The target is a bacterial plasmid stabilization protein.

Target sequence: MSQIVWLPDALMDVERLRAFLQEKNPKAAARAGQTLRDGASALAGFPQIGRPMNDGSERRELFLPFGAGAYVLRYRINGDTVVIIRVWHSKEKREA

Starting antibody Fv, numbered sequentially along each chain: VH: QVQLVQSGAEVKKPGASVKVSCKGSGYTFTAYAIHWVRQAPGQRLEWIGEISPSSGYTKYNQKFKGRVTLTVDISASTAYMELSSLRSEDTAVYYCARNRTNQGGAIWGQGTLVTVSS VL: DVVMTQSPLSLPVTPGEPASISCRSSQSLSKHYGPSFLNWYLQKPGQSPQLLIYGGSKRASGVPDRFSGSGSGTDFTLKISRVEAEDVGVYYCMQFLQLPPTFGQGTKVEIK

A model of the two together, with the target as the first chain:
Amino acid sequence: MSQIVWLPDALMDVERLRAFLQEKNPKAAARAGQTLRDGASALAGFPQIGRPMNDGSERRELFLPFGAGAYVLRYRINGDTVVIIRVWHSKEKREA
Amino acid sequence: QVQLVQSGAEVKKPGASVKVSCKGSGYTFTAYAIHWVRQAPGQRLEWIGEISPSSGYTKYNQKFKGRVTLTVDISASTAYMELSSLRSEDTAVYYCARNRTNQGGAIWGQGTLVTVSS
Amino acid sequence: DVVMTQSPLSLPVTPGEPASISCRSSQSLSKHYGPSFLNWYLQKPGQSPQLLIYGGSKRASGVPDRFSGSGSGTDFTLKISRVEAEDVGVYYCMQFLQLPPTFGQGTKVEIK
């Protein structure tokens, strides 16, 4: 399996997304965390399952269904390492 | 053409060590982990361990920990597996394998027969 | 270690007929999302193993569409819709969710 590296911005994104849910629904926050960990595991086993961004970069996005929306893992493949760049919920405006 | 070419067959006595080489060509050697797998006669395939050539990071099957060492020589595009304290049960074909980027699984070397007999 | 159990262990087939191989794992190989962490390999006589199916159900490049994989959780199946003479060999399932990756016993497919 590929190694997974989370960039600092991606770790901050995970905390932001967790905190958004934690106060209102701690069980949903736990499920969201597991969903993101399962997504990273899928990328470790299958690095190319995310959609290419088609913006001239080598970046890809994996969509992970959650509730009525999805979490989005933006990543790139660097050799035998998957580098997770950012994490969003599908209802957020994603930055370039 | 992507290839993994392994060193030739070896005959060893119990207690000795063996070092099998696996040369990669036709691709960027540091971009893929190298796995080692063996198959004793009539037995199932058995994973030994893996090494990341870019970082040197290794993972081992605990069954072999303490007896197996995985290394790479990046300048030669070659991975090595050394197995020490050989026993007759270590008689097997040893394979190196590289993962495909989008499919899991491997591009496999041709195999190296290691025979351990007194 | 995750124990992988295949059945049958020997499968004589007539060319043109279907074949089915079962693989059962001692732990789930499926997460909430993504492919299952299960591959199928064919080892033809005298050859290195070759990947047939990855992620439980996806055909590797160059594998004919008569091969299909299905299943989830702990139960997986490889099917060959019409066996050809070139399909003889030993079929292995392998899990790679848990270290160490582990293989089934193998199913020897041979022409009868």
């Amino acid at each position: 399996m590929s190694q997974i590296v989370w960039l600092p911005d991606a770790l901050m994104d995970v905390e932001r997304l967790r905190a958004f849910l934690q106060e209102k629904n701690p069980k949903a926050a736990a499920r969201a965390g597991q969903t993101l960990r399962d997504g990273a595991s899928a990328l470790a086993g299958f690095p190319q399952i995310g959609r290419p961004m088609n913006d001239g970069s080598e970046r890809r996005e994996l969509f992970l269904p959650f509730g009525a929306g999805a979490y989005v893992l933006r990543y790139r493949i660097n050799g035998d390492t998957v580098v997770i760049i950012r994490v969003w919920h599908s209802k957020e405006k994603r930055e370039a | 053409q992507v290839q993994l070419v392994q060193s030739g067959a070896e005959v060893k006595k119990p207690g000795a060590s063996v070092k099998v080489s696996c040369k990669g060509s036709g691709y960027t050697f540091t971009a893929y982990a190298i796995h080692w797998v063996r198959q004793a006669p009539g037995q199932r395939l058995e994973w030994i361990g893996e090494i990341s050539p870019s970082s040197g990071y290794t993972k081992y099957n605990q069954k072999f920990k303490g007896r197996v060492t995985l290394t790479v020589d990046i300048s030669a595009s070659t991975a090595y597996m050394e197995l020490s304290s050989l026993r007759s049960e270590d008689t097997a074909v040893y394979y190196c394998a590289r993962n495909r980027t989008n499919q899991g699984g491997a591009i496999w070397g041709q195999g190296t027969l290691v025979t351990v007999s007194s | 270690d995750v124990v992988m159990t295949q059945s049958p262990l020997s499968l004589p087939v007539t060319p043109g007929e279907p074949a089915s191989i079962s693989c059962r794992s001692s732990q789930s190989l499926s997460k909430h999302y993504g492919p299952s962490f299960l591959n199928w390999y064919l080892q033809k006589p005298g050859q290195s193993p070759q990947l047939l199916i990855y992620g439980g159900s996806k055909r590797a490049s160059g594998v004919p569409d008569r091969f299909s994989g299905s299943g989830s959780g702990t139960d997986f199946t490889l099917k060959i819709s019409r066996v050809e003479a070139e399909d003889v060999g030993v079929y292995y399932c392998m899990q790679f969710l848990q270290l160490p990756p582990t293989f089934g016993q193998g199913t020897k497919v041979e022409i009868k």

All structures and binding outcomes described here are computed, not measured.

## Step 1: light-chain His32

The replacement p.His32Leu alters a light-chain CDR-L1 residue that makes a backbone hydrogen bond with target Asp38. Predicted binding is essentially unchanged, and the starting design remains the incumbent. Leucine only grazes target Thr35 and Asp38. Elsewhere, light-chain Phe37 gains contact with target Gly45, while light-chain Tyr54 leaves target Phe46. The histidine's bond appears dispensable in this background.

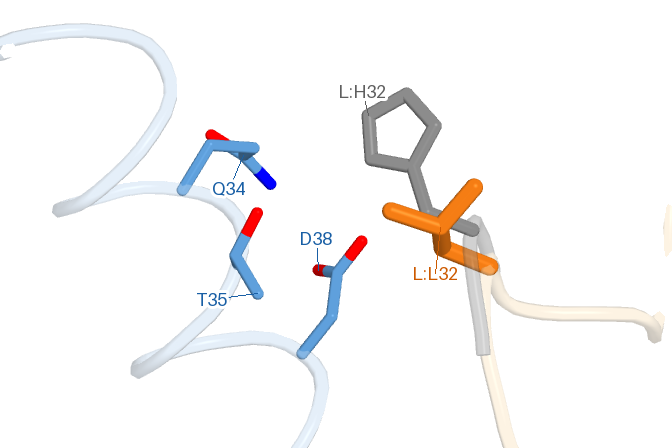
Light-chain p.His32Leu, with the old side chain gray, the new one orange, and target Gln34, Thr35 and Asp38 blue. Each close-up shows one of several predicted models, with close polar atoms joined by dashes; the text follows the consensus of the predictions, so the two can differ.

## Step 2: heavy-chain Ala33

In CDR-H1, heavy-chain p.Ala33Arg replaces an alanine that scarcely reaches target Asp80. The variant is a better predicted binder and becomes the incumbent. Arginine forms a salt bridge and a backbone hydrogen bond with target Asp80, rests against that residue and target Gln3, and hydrogen-bonds to the backbone of target Met1. Its length and positive charge probably suit this acidic loop residue.

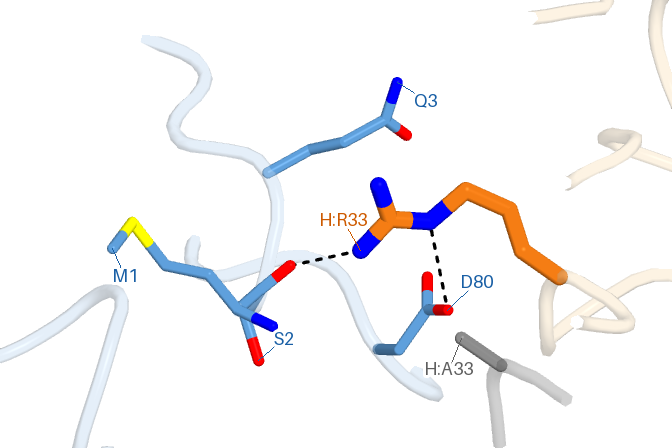
Heavy-chain p.Ala33Arg beside target Met1, Ser2, Gln3 and Asp80.

## Step 3: light-chain Tyr33

Light-chain p.Tyr33Met removes a CDR-L1 ring that lies against target Ala42, Leu62, Leu64 and Pro65. The replacement is computed to be unfavorable and is not retained. No reliable pose emerges, so the new contacts are unknown. A flexible methionine may cover this largely nonpolar patch less well than a broad, rigid ring.

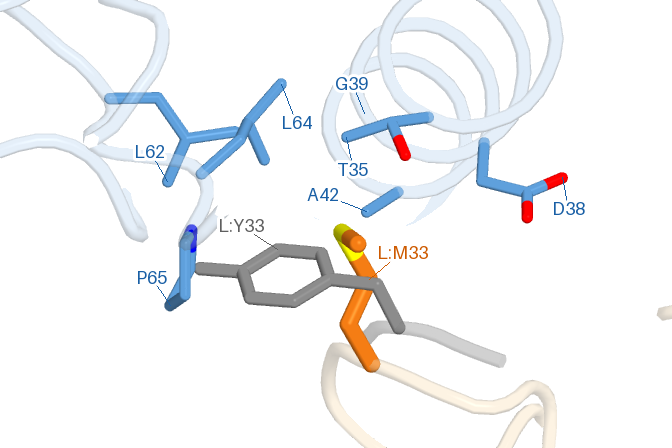
Light-chain p.Tyr33Met among target residues including Ala42, Leu62, Leu64 and Pro65.

## Step 4: heavy-chain Ala31

Heavy-chain p.Ala31Lys lengthens a CDR-H1 residue whose backbone hydrogen-bonds to that of target Asp80. The result is a better predicted binder, which is carried forward. Lysine keeps the backbone bond, adds a hydrogen bond to target Asn78, and lies along target Asn78 and Gly79, although heavy-chain Arg33 loses its packing against target Asp80. The longer reach and donor group likely let it engage more of this surface.

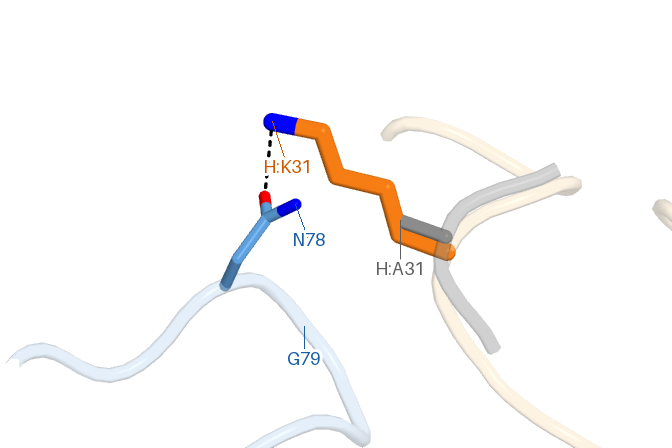
Heavy-chain p.Ala31Lys with target Asn78 and Gly79.

## Step 5: light-chain Phe37

Light-chain p.Phe37Tyr adds a hydroxyl to a CDR-L1 ring that contacts target Met1, Ser41 and Phe46. This is computed to be favorable, and the variant takes over as incumbent. Tyrosine still meets target Met1 and Phe46. Light-chain Tyr33 gains target Asp38 and Gly39 but gives up Pro65, and heavy-chain Lys31 loses its packing against target Gly79. No hydrogen bond appears for the hydroxyl, so the contacts do not clearly explain the gain.

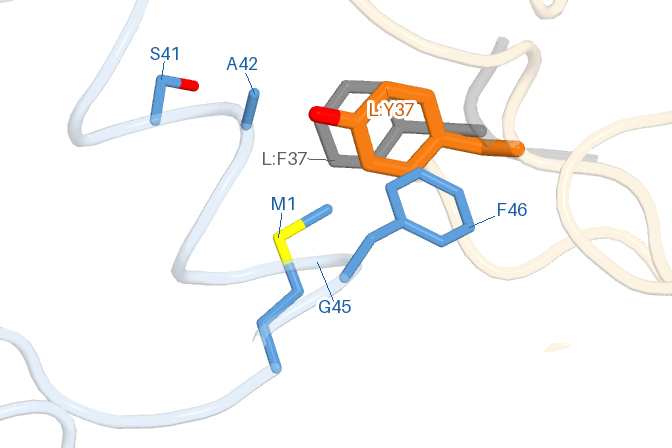
Light-chain p.Phe37Tyr with target Met1, Ser41, Ala42, Gly45 and Phe46.

## Step 6: heavy-chain Lys31

Heavy-chain p.Lys31Tyr exchanges the lysine that contacts and hydrogen-bonds to target Asn78 and shares a backbone bond with target Asp80. The variant is a much poorer predicted binder, so lysine stays.

Tyrosine keeps the backbone bond and touches target Gly79, but loses Asn78. Heavy-chain Tyr32 and Thr101 lose interactions with target Gly79, and heavy-chain Arg33 loses its backbone bond to target Asp80. New hydrogen bonds join heavy-chain Ser52 to target Asp80 and light-chain Tyr37 to the backbone of target Ser41. These apparently cannot offset the disturbance around the bulky ring.

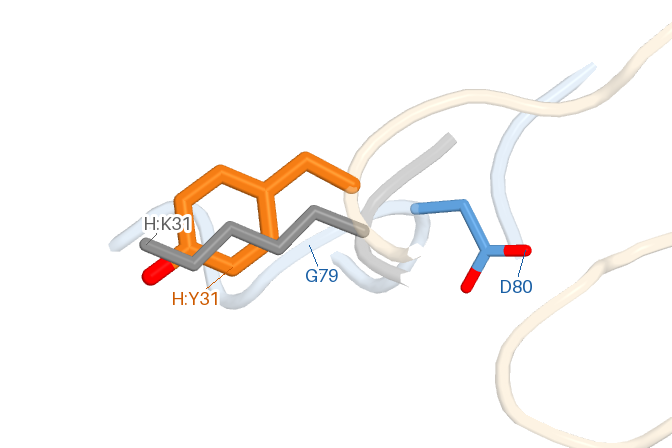
Heavy-chain p.Lys31Tyr near target Gly79 and Asp80, with the old binder superposed on the new pose.

## Step 7: light-chain Gly55

In CDR-L2, light-chain p.Gly55Trp replaces a glycine in marginal contact with target Phe46. It is computed to be strongly unfavorable, and the incumbent stands. The complex cannot be modelled with confidence. Plausibly there is too little room beside target Phe46, or the binder's loop needs the backbone freedom of glycine.

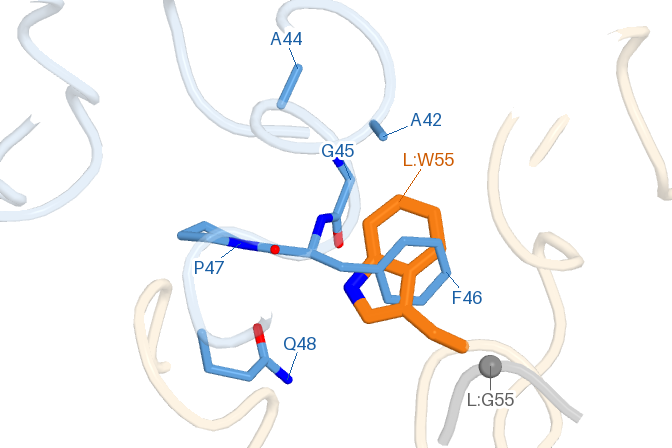
Light-chain p.Gly55Trp, superposed on the earlier design's pose, near target residues including Gly45, Phe46 and Gln48.

## Step 8: light-chain Phe96

Light-chain p.Phe96Gln puts an amide in place of the CDR-L3 ring that rests on target Gly45 and Phe46. A far poorer predicted binder results, and phenylalanine is kept. Glutamine merely brushes target Met1. The likely cost is the loss of nonpolar packing around target Phe46, which a polar side chain is ill suited to supply.

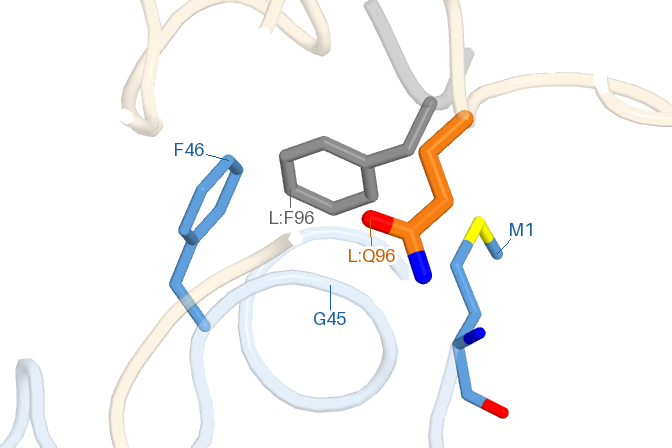
Light-chain p.Phe96Gln with target Met1, Gly45 and Phe46.

## Step 9: light-chain Tyr54

Light-chain p.Tyr54Ala truncates a framework residue that sits against target Phe46 and Gln48. The replacement is computed to be highly unfavorable and is dropped. Alanine has no persistent target contact. Heavy-chain Thr101 trades its bond to the backbone of target Gly79 for packing against target Ile77, and light-chain Tyr37 bonds to the backbone of target Ser41. The lost ring seems to be an important part of the interface, despite lying outside the CDRs.

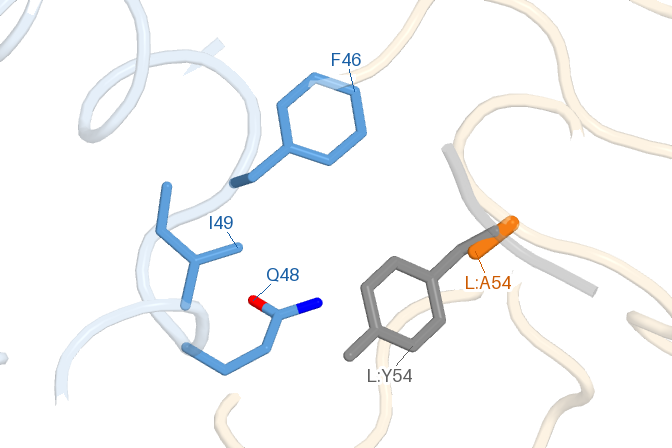
Light-chain p.Tyr54Ala with target Phe46, Gln48 and Ile49.

## Step 10: light-chain Leu97

Light-chain p.Leu97Ile moves the branch point of a CDR-L3 side chain that only skims target Met1. The change is computed to be roughly neutral, and the incumbent keeps leucine. Isoleucine touches target Met1 just as lightly, while light-chain Lys31 loses its hydrogen bond to target Ser41. This peripheral site probably discriminates little between the isomers.

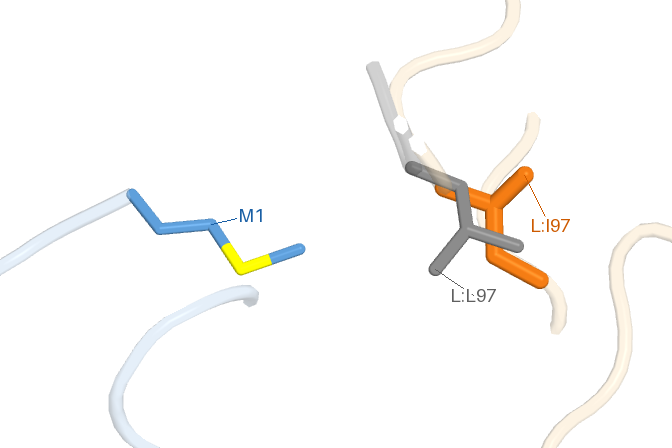
Light-chain p.Leu97Ile beside target Met1.

## Step 11: light-chain His32

Light-chain p.His32Ile replaces the histidine, which in the present incumbent hydrogen-bonds to target Asp38. The variant is a poorer predicted binder and is set aside. Isoleucine makes no lasting target contact. Light-chain Lys31 loses its bond to target Ser41 and light-chain Tyr33 leaves target Gly39, while light-chain Tyr37 gains a bond to the backbone of target Ser41. Because leucine is tolerated in step 1, lost polarity is an incomplete explanation. Branching near the backbone, or the changed background, may matter.

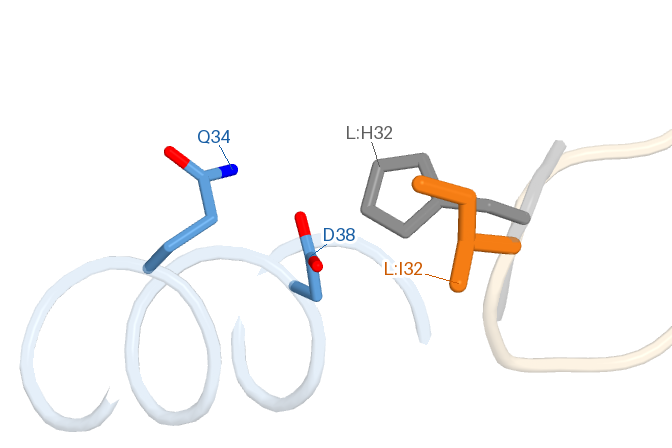
Light-chain p.His32Ile with target Gln34 and Asp38.

## Step 12: heavy-chain Asn102

In CDR-H3, heavy-chain p.Asn102Phe enlarges a residue in glancing contact with target Gln48, Arg60 and Ile77. This is computed to be unfavorable, so asparagine remains. Phenylalanine settles against target Arg60 and Ile77. Heavy-chain Thr101 also gains target Ile77 but loses its hydrogen bond to the backbone of target Gly79. The added packing may not repay that loss.

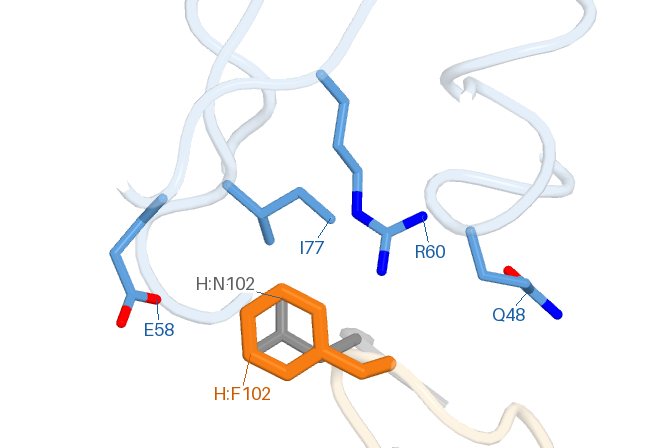
Heavy-chain p.Asn102Phe with target Gln48, Glu58, Arg60 and Ile77.

## Step 13: light-chain Gly55

Light-chain p.Gly55Val introduces a compact, branched side chain where glycine just reaches target Phe46. The variant is a much poorer predicted binder and is not carried forward. It yields no dependable pose. Since valine is far smaller than tryptophan, even modest bulk may be too much here.

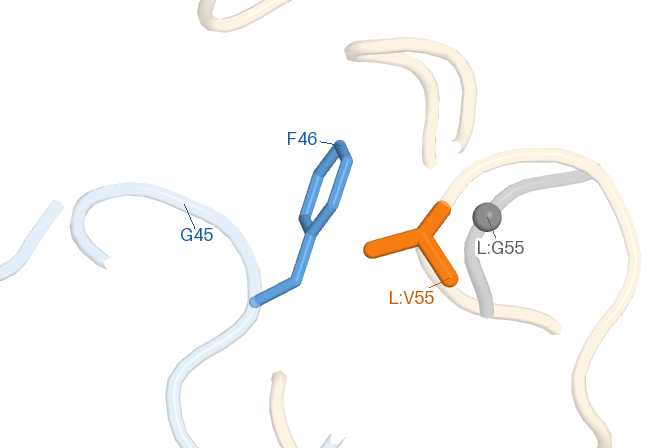
Light-chain p.Gly55Val with target Gly45 and Phe46.

## Step 14: light-chain Gly55

Light-chain p.Gly55Met places a flexible, unbranched side chain at the same glycine bordering target Phe46. The effect is computed to be strongly unfavorable, leaving the incumbent unchanged. The binding pose is uncertain. Taken with tryptophan and valine, methionine suggests a need for glycine's small size or backbone geometry, whatever the shape of the substitute.

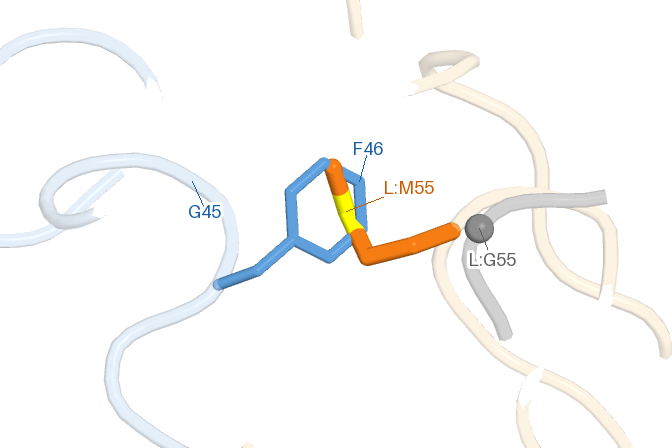
Light-chain p.Gly55Met, superposed on the earlier design's pose, with target Gly45 and Phe46.

## Step 15: light-chain Tyr37

Light-chain p.Tyr37Thr keeps a hydroxyl but removes the ring that contacts target Met1 and Phe46. This gives a far poorer predicted binder, and tyrosine is retained. No trustworthy pose is available. Both phenylalanine and tyrosine reach these target residues, so threonine is probably too short to stand in for an aromatic ring.

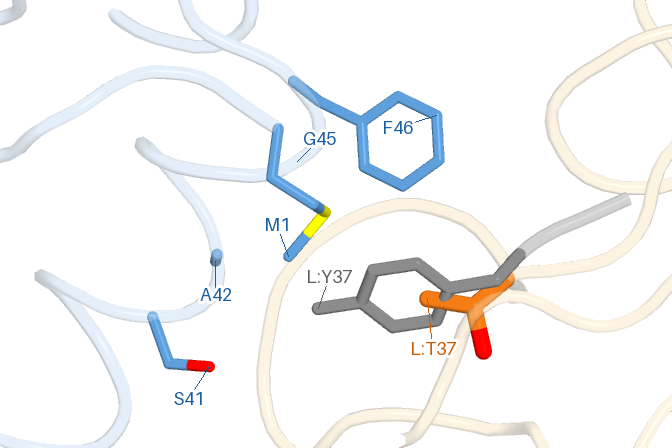
Light-chain p.Tyr37Thr with target Met1, Ser41, Ala42, Gly45 and Phe46.

## Final design and target preferences

The best design carries heavy-chain p.Ala31Lys + p.Ala33Arg and light-chain p.Phe37Tyr. It is a far better predicted binder than the start, and its interface is modelled with confidence.

Final sequence: VH: QVQLVQSGAEVKKPGASVKVSCKGSGYTFTKYRIHWVRQAPGQRLEWIGEISPSSGYTKYNQKFKGRVTLTVDISASTAYMELSSLRSEDTAVYYCARNRTNQGGAIWGQGTLVTVSS VL: DVVMTQSPLSLPVTPGEPASISCRSSQSLSKHYGPSYLNWYLQKPGQSPQLLIYGGSKRASGVPDRFSGSGSGTDFTLKISRVEAEDVGVYYCMQFLQLPPTFGQGTKVEIK

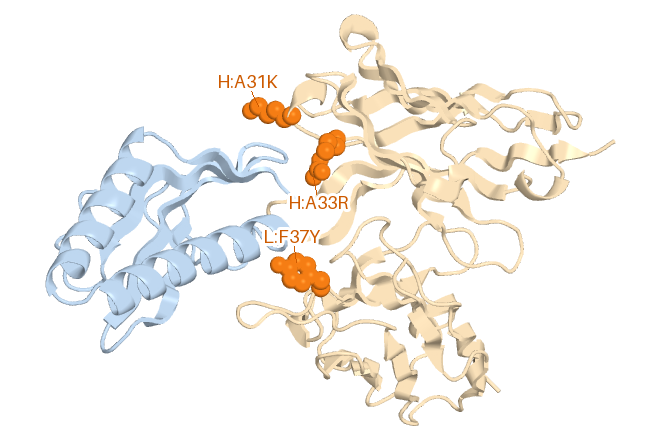
The final complex, with the target pale blue, the binder pale orange, and side chains that differ from the start as orange spheres.

The predictions favor aromatic cover around target Phe46, supplied by light-chain Tyr37, Tyr54 and Phe96, with light-chain Pro35 alongside and glycine kept at light-chain position 55. Nearby, they favor a ring at light-chain position 33 over target Ala42 and Leu64. Light-chain Lys31 and His32 add hydrogen bonds to target Ser41 and Asp38, respectively, though the evidence that these bonds matter is mixed.

At target Asn78 to Asp80, the predictions favor long, basic side chains: heavy-chain Arg33 for a salt bridge to Asp80 and heavy-chain Lys31 for a hydrogen bond to Asn78. Heavy-chain Tyr32 and Thr101 also engage this stretch. The computed results argue against removing the light-chain interface rings, adding bulk at light-chain position 55, or placing aromatic residues at heavy-chain positions 31 and 102, where new packing comes at the expense of existing hydrogen bonds.